Biochemist: What surface of the target does the binder cover?

Structural biologist: A largely hydrophobic face formed by strands and nearby loops of an N-acetyltransferase domain-containing protein from Methanohalophilus. The 72-residue minibinder lays its first helix across that face and pairs a strand with one of the target's. All structures and binding outcomes here are computational estimates, and none has been measured.

Biochemist: The target sequence is: MELVEILWTEGLDSFDEVYQVRKEVFIGEQDVPEELEIDEIDSIATHITLFDKNRPIATGRLFKKNDTYYIGRVCVLSNSRG

The starting binder is: QIFSKEDARFLLYETLIERALKLGGKIEIPSSELIEVIRRGRKMNVARERQEALRKKLIEAGLISPDENPFQ

This is the structural model for those sequences.
Amino acid sequence: MELVEILWTEGLDSFDEVYQVRKEVFIGEQDVPEELEIDEIDSIATHITLFDKNRPIATGRLFKKNDTYYIGRVCVLSNSRG
Amino acid sequence: QIFSKEDARFLLYETLIERALKLGGKIEIPSSELIEVIRRGRKMNVARERQEALRKKLIEAGLISPDENPFQ
Repeated sequence: MELVEILWTEGLDSFDEVYQVRKEVFIGEQDVPEELEIDEIDSIATHITLFDKNRPIATGRLFKKNDTYYIGRVCVLSNSRG
Repeated sequence: QIFSKEDARFLLYETLIERALKLGGKIEIPSSELIEVIRRGRKMNVARERQEALRKKLIEAGLISPDENPFQ
């Protein structure tokens, strides 16, 4: 991985890349059921996705509840599986 | 010049915290993630200016005390 590009998205706009990373990390590697990993907060959150060229490799989200901003769903694809 | 995937989690938290600070609210992150962000920041010797920038962001976010310097 030489360089990463950063993309900010809102709600479910361009959500496929976020879903792709989360699916591989949380569902594929950690066996978390999909319905627990994807929730209604995604429709109101701001998402960040890191790309290696055109491949999404990492993501996280930010949402506001009351006067507090919550950061979560931070995950990075593993390159060390060989 | 080469950006490793091991640093991607650190970049994500740094960038997300910065964004939330500009929006002006309190910030919450899981305690285990805060510990790992600090641990990673300690090991970035070549980024001393980045360590201080991160410390200032963590203080502004209310995640650490102004009297703390977890990078020294």

Each step modifies the best design so far, which we call the reference. The first replacement is F3Y, where the binder's loop residue Phe3 rests on target Val4. Is the variant predicted to bind more strongly or more weakly?

Structural biologist: Neither, it is about on par with the reference, which stays. Tyr3 keeps the aromatic ring against target Val4 and also reaches Met1, apparently to little benefit.

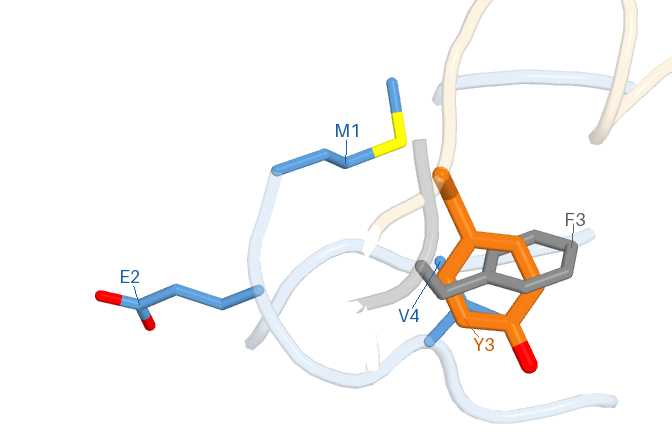
F3Y beside target Met1, Glu2 and Val4, with the old side chain gray, the new one orange and target residues blue. Only one of the repeated predictions is pictured each time, with dashes for its possible hydrogen bonds; some don't hold up in repeat predictions, and the text doesn't count them.

Biochemist: Next come R9H and E28L. In the binder's first helix, Arg9 touches target Val74. The binder's strand residue Glu28 lies against target Thr68 and Tyr70, with backbone hydrogen bonds to Tyr69 and Ile71. Does the modelled fit improve?

Structural biologist: No, predicted binding worsens, and the pair is dropped. His9 shifts to target Val76, while Leu28 keeps the glutamate's contacts. This step alone cannot assign blame.

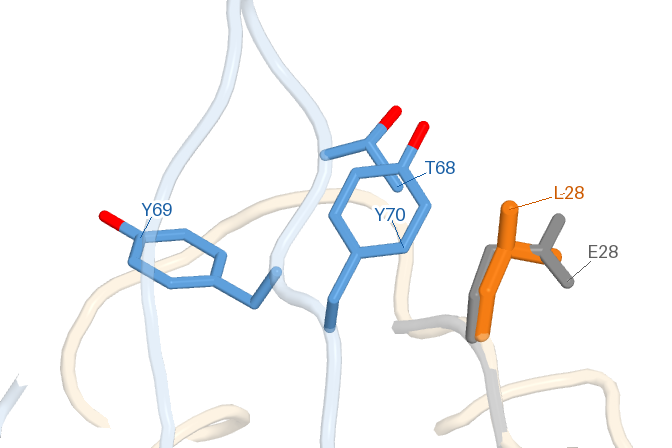
E28L beside target Thr68, Tyr69 and Tyr70.

Biochemist: How does predicted affinity change with R9H alone, replacing the arginine against target Val74?

Structural biologist: It holds steady, so the reference stays. His9 again moves to target Val76. That implicates E28L in the previous loss, alone or in combination. Perhaps that strand position prefers a polar side chain.

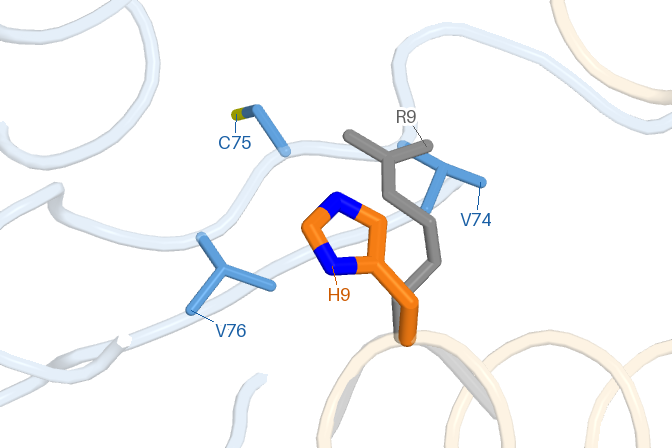
R9H beside target Val74, Cys75 and Val76.

Biochemist: Now F3L, Y13R and L16A. Binder Phe3 touches target Val4. In the first helix, Tyr13 covers target Ile71 and Val74, and Leu16 sits among target Trp8, Ile48, Gly60 and Ile71. Is this a stronger or weaker binder in the prediction?

Structural biologist: Far weaker, and it is discarded. No reliable bound arrangement emerges. Alanine probably leaves a cavity while arginine brings charge onto a hydrophobic patch, but the replacements' effects cannot be separated.

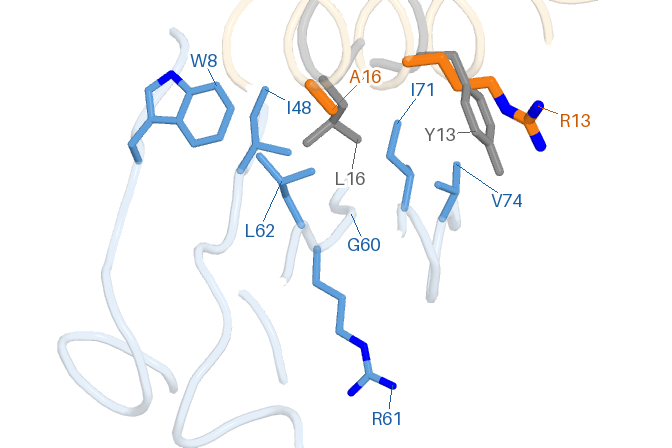
L16A and Y13R amid target residues including Trp8, Ile48, Ile71 and Val74.

Biochemist: Take F3Y with R40F and M44N. Binder Phe3 lies on target Val4, while Arg40 in the second helix and Met44 in a loop make no lasting target contact. Does predicted binding improve?

Structural biologist: Yes, and all three enter the new reference. Tyr3 only grazes target Glu2, and Phe40 and Asn44 remain off the interface, so contacts don't explain the gain. F3Y alone was neutral, which suggests that the other replacements contribute, possibly through the binder's own fold.

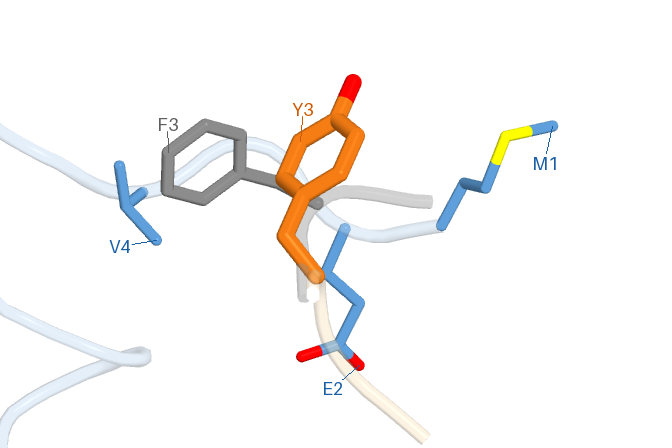
F3Y near target Met1, Glu2 and Val4.

Biochemist: Then R19L and I29M. The binder's Arg19, in the first helix, leans on target Trp8 and Leu62 and forms a salt bridge with Glu10. Its loop residue Ile29 touches target Ile71. What happens to predicted affinity?

Structural biologist: It falls, so neither is kept. Leu19 and Met29 retain the packing, but the salt bridge is gone. Binder Lys26 also loses touch with target Thr68, and binder Glu28 loses its backbone bond to target Ile71. Both the missing charge pair and the loosened strand are plausible causes.

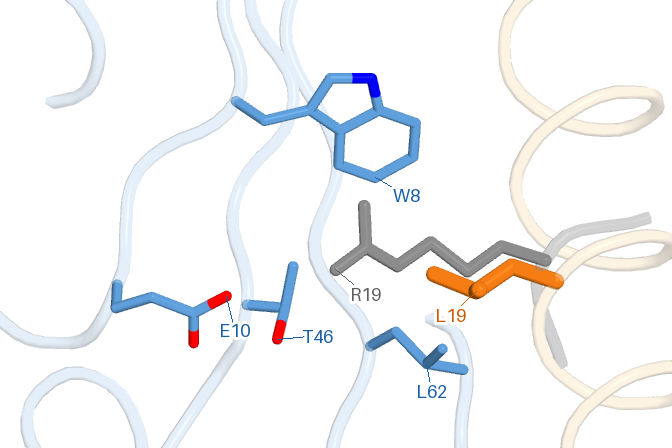
R19L beside target Trp8, Glu10, Thr46 and Leu62.

Biochemist: What about L11V and A47S? Binder Leu11, in the first helix, meets target Leu50, and the loop residue Ala47 has no regular target partner. Is predicted binding stronger or weaker?

Structural biologist: About the same, leaving the reference in place. The shorter Val11 scarcely reaches target Leu50, and Ser47 gains no partner. That leucine pairing seems dispensable.

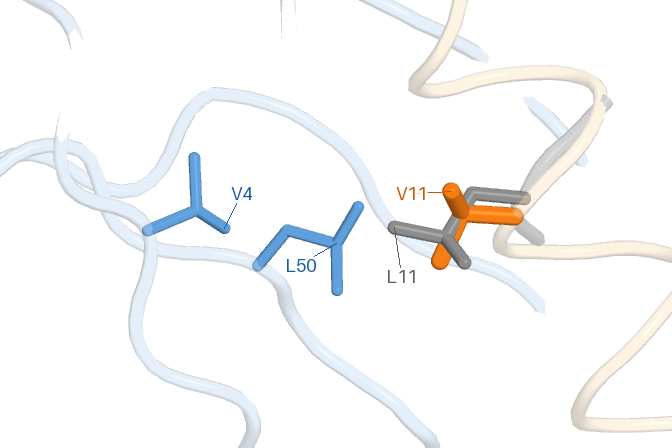
L11V near target Val4 and Leu50.

Biochemist: F10L and Q51K lie in the binder's first and third helices, where neither original residue holds a target contact. Do they improve the modelled interface?

Structural biologist: Yes, predicted binding improves, and both are carried forward. Neither new side chain engages the target, though binder Arg9 regains contact with target Val74. A subtle repositioning of the first helix could be responsible, but neither replacement can be credited individually.

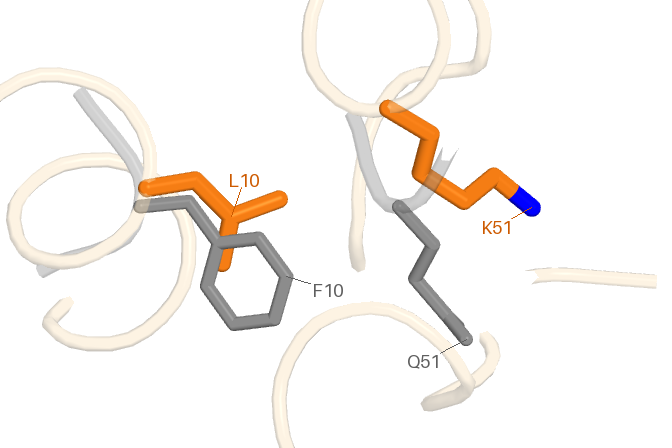
F10L and Q51K, with no target residue close enough to be drawn.

Biochemist: Next are I2L and Y3S in the binder's opening loop. Ile2 touches target Asn79, and Tyr3 now rests on target Glu2 and Ile57. How does predicted affinity respond?

Structural biologist: It holds steady, and the reference is retained. Leu2 moves to target Val4, and Ser3 makes a backbone hydrogen bond to target Asn79. This loop seems able to trade one set of contacts for another.

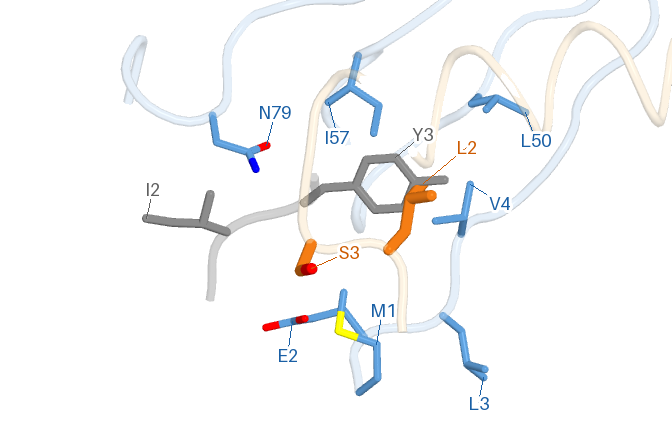
Y3S and I2L near target residues including Glu2, Val4, Ile57 and Asn79.

Biochemist: Consider L12F and R19W in the first helix. Binder Leu12 nestles among target Ile48, Leu50, Ala58, Thr59 and Val74, while binder Arg19 lies on target Trp8 and Leu62 and pairs with Glu10. Stronger or weaker, as modelled?

Structural biologist: Much weaker, with no dependable placement of the binder, so both are rejected. Phenylalanine may overfill the leucine's pocket, and tryptophan adds bulk while giving up the salt bridge. Either could be responsible.

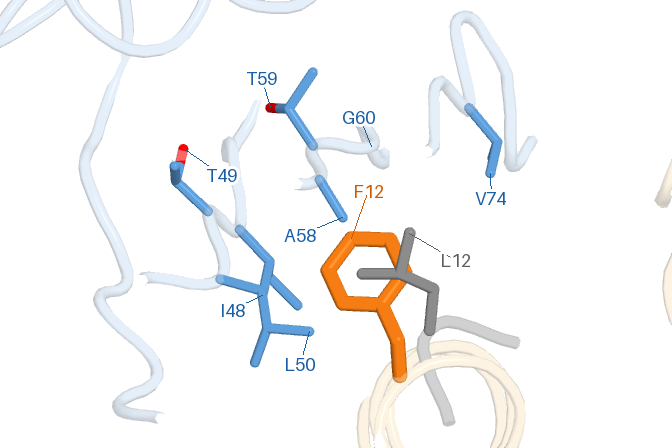
L12F amid target residues including Ile48, Leu50, Ala58, Thr59 and Val74.

Biochemist: In the binder's strand, Ile27 only brushes target Thr68, Tyr69 and Ile71. Does I27Q improve the predicted fit?

Structural biologist: No, predicted binding worsens sharply, and isoleucine stays. Gln27 brushes the same residues, and binder Arg9 loses target Val74, which hardly accounts for so large a drop. My inference is that a hydrophobic, beta-branched residue here supports the strand and its packing within the binder.

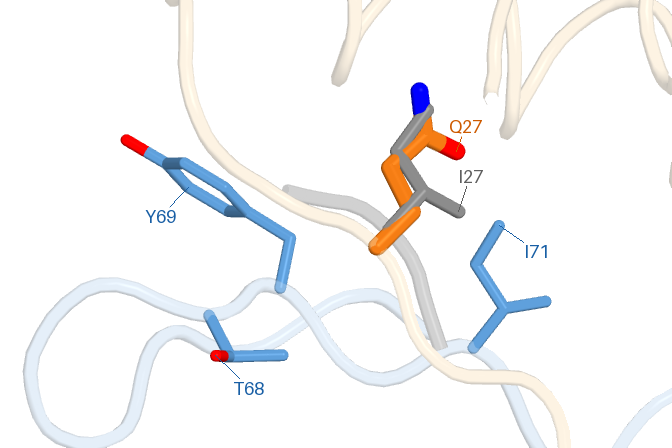
I27Q beside target Thr68, Tyr69 and Ile71.

Biochemist: Now L16M and K26T. Binder Leu16 contacts target Trp8, Ile48, Gly60, Arg61 and Ile71. The binder's strand residue Lys26 touches target Thr68 and makes backbone bonds with Asp67 and Tyr69. Describe the change in predicted affinity.

Structural biologist: There is essentially none, so neither is adopted. Met16 keeps its neighbours except target Arg61, and some packing shifts along the helix. Thr26 preserves the strand pairing and adds hydrogen bonds to target Thr68 and the Asp67 backbone. Methionine appears to be an adequate hydrophobic substitute, and the extra bonds bring no net gain.

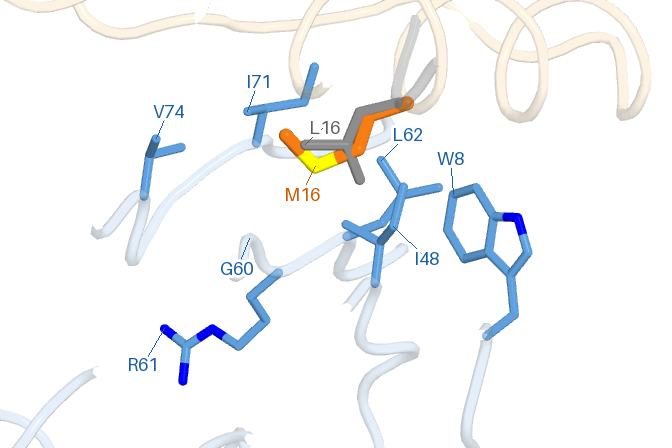
L16M amid target residues including Trp8, Ile48, Gly60 and Ile71.

Biochemist: With Y3R and E28Q, binder Tyr3 starts on target Glu2 and Ile57, and binder Glu28 on target Tyr70, its backbone bonded to Tyr69 and Ile71. Is the variant expected to be stronger or weaker?

Structural biologist: Neither, and the reference stands. Arg3 just skims target Met1, and contacts around target Val76 reshuffle. Gln28 keeps the glutamate's interactions and adds target Thr68. Given the loss with leucine, position 28 may need polarity more than charge.

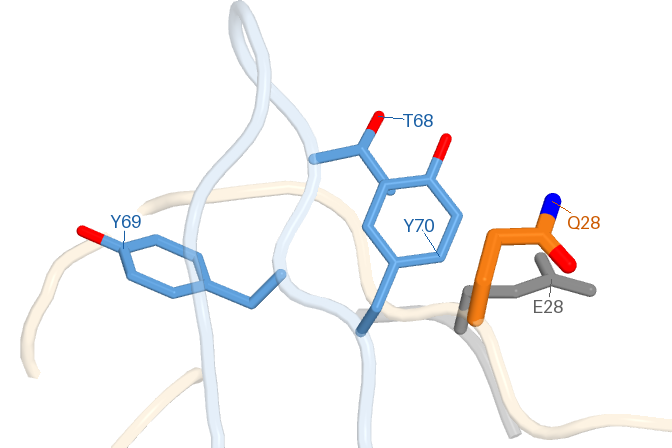
E28Q beside target Thr68, Tyr69 and Tyr70.

Biochemist: Next, L12H and K26Y. Binder Leu12 fills the pocket of target Ile48, Leu50, Ala58, Thr59 and Val74, and binder Lys26 runs along target Asp67, Thr68 and Tyr69. Does modelled complementarity improve?

Structural biologist: No, predicted binding is far worse, and the pair is set aside. His12 occupies the pocket and hydrogen-bonds to the target's Thr59 backbone, while Tyr26 keeps the pairing and adds packing on target Asp67. However, binder Lys5, Arg9 and Leu16 lose target Val76, Val74 and Arg61, respectively. Burying a polar ring probably costs more than the bond repays, though the tyrosine may contribute.

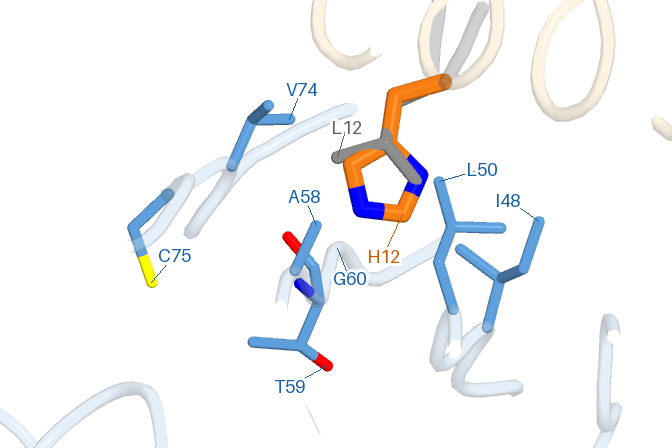
L12H amid target residues including Ile48, Leu50, Ala58, Thr59 and Val74.

Biochemist: Binder Arg50, in the third helix, makes only glancing contact with target Met1. What does R50E do to predicted affinity?

Structural biologist: It falls, so arginine is retained. Glu50 has no stable target contact, and binder Lys5 loses target Val76. The target is acidic overall, so the charge reversal may be unfavorable even at a distance.

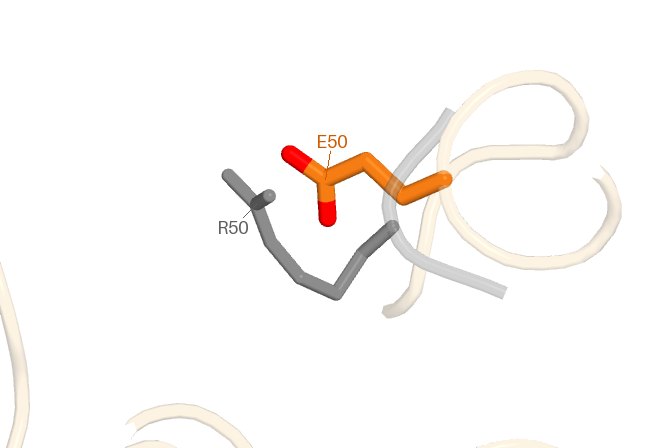
R50E, with the old binder laid onto the new pose and no target residue close enough to be drawn.

Biochemist: R9L replaces the first-helix arginine that lies on target Val74. Is the predicted binding stronger or weaker?

Structural biologist: Stronger, and this becomes the reference. Leu9 settles on target Val76, and binder Tyr3 gains a backbone hydrogen bond to target Asn79. Histidine reached the same valine without benefit in an earlier design, so the gain likely reflects leucine's nonpolar, helix-favoring side chain.

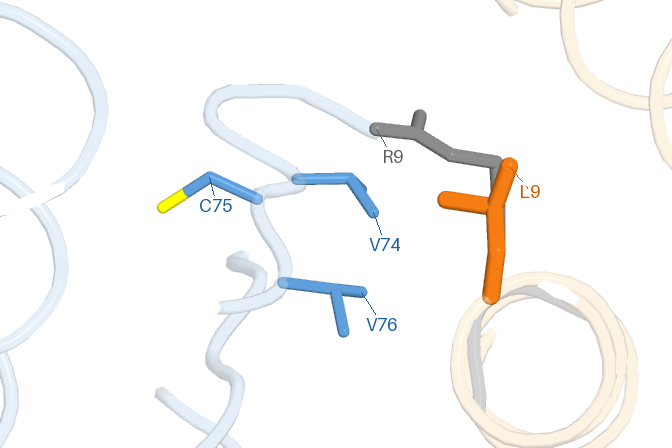
R9L beside target Val74, Cys75 and Val76.

Biochemist: Does I2Q, replacing the binder loop residue against target Asn79, improve the modelled interface?

Structural biologist: No, predicted binding is unchanged, and so is the reference. Gln2 holds no target contact, suggesting that the isoleucine's contributes little.

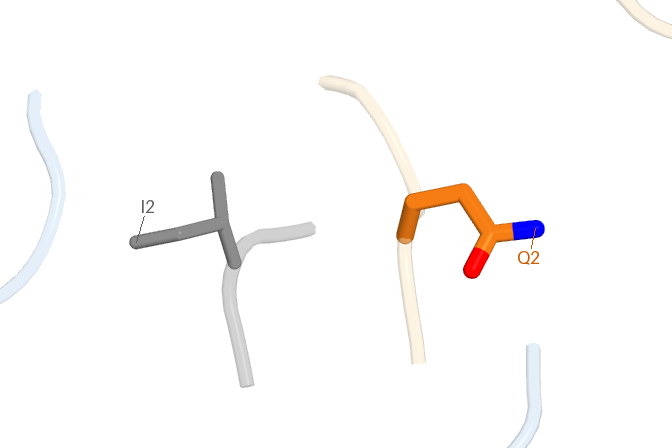
I2Q, with the old binder laid onto the new pose and no target residue close enough to be drawn.

Biochemist: And I2Q with I27V? Binder Ile2 touches target Asn79, and binder Ile27 lightly meets target Tyr69 and Ile71. How does predicted affinity move?

Structural biologist: It stays level, so the reference is kept. Gln2 again lacks a partner, and Val27 preserves the light contacts. Unlike glutamine, valine is hydrophobic and beta-branched, which fits a structural role for position 27.

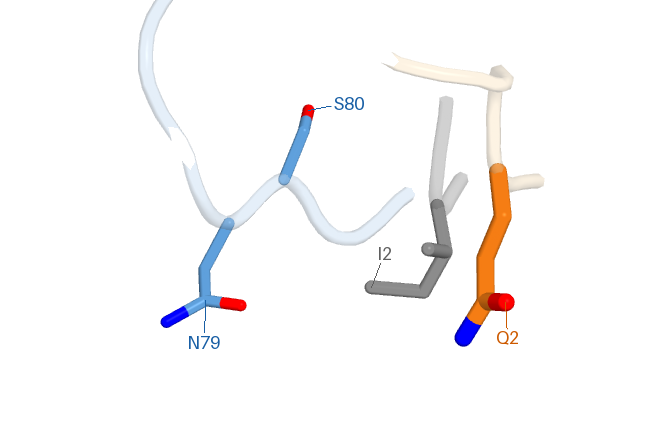
I2Q near target Asn79 and Ser80.

Biochemist: Which design is best overall?

Structural biologist: The one carrying F3Y, R9L, F10L, R40F, M44N and Q51K. It is predicted to bind far better than the start, with a confidently modelled interface.

Its sequence is: QIYSKEDALLLLYETLIERALKLGGKIEIPSSELIEVIRFGRKNNVARERKEALRKKLIEAGLISPDENPFQ

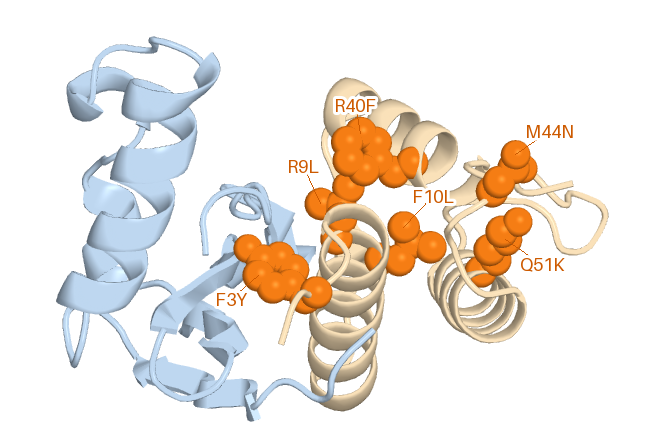
The final complex, with the target pale blue, the binder pale orange and side chains that differ from the start as orange spheres.

Biochemist: So what does this target want from a binder?

Structural biologist: The predictions favor a helix with a hydrophobic face. That means leucine at binder position 12 in the pocket by target Ile48 and Leu50, leucine or methionine at 16 by target Trp8 and Ile71, Tyr13 over target Ile71 and Val74, and leucine at 9 against target Val76. Binder Arg19 adds a salt bridge to target Glu10. Alongside, binder positions 26 and 28 pair through their backbones with target Asp67, Tyr69 and Ile71, preferably with isoleucine or valine at 27 and a polar residue at 28. Binder positions 2 and 3 are permissive, and residues off the interface can still matter.

The predictions argue against glutamine at binder position 27 and a negative charge at 50. With less certainty, because these came in combinations, they also disfavor rings at 12, arginine at 13, alanine at 16, leucine at 28 and giving up the salt bridge at 19.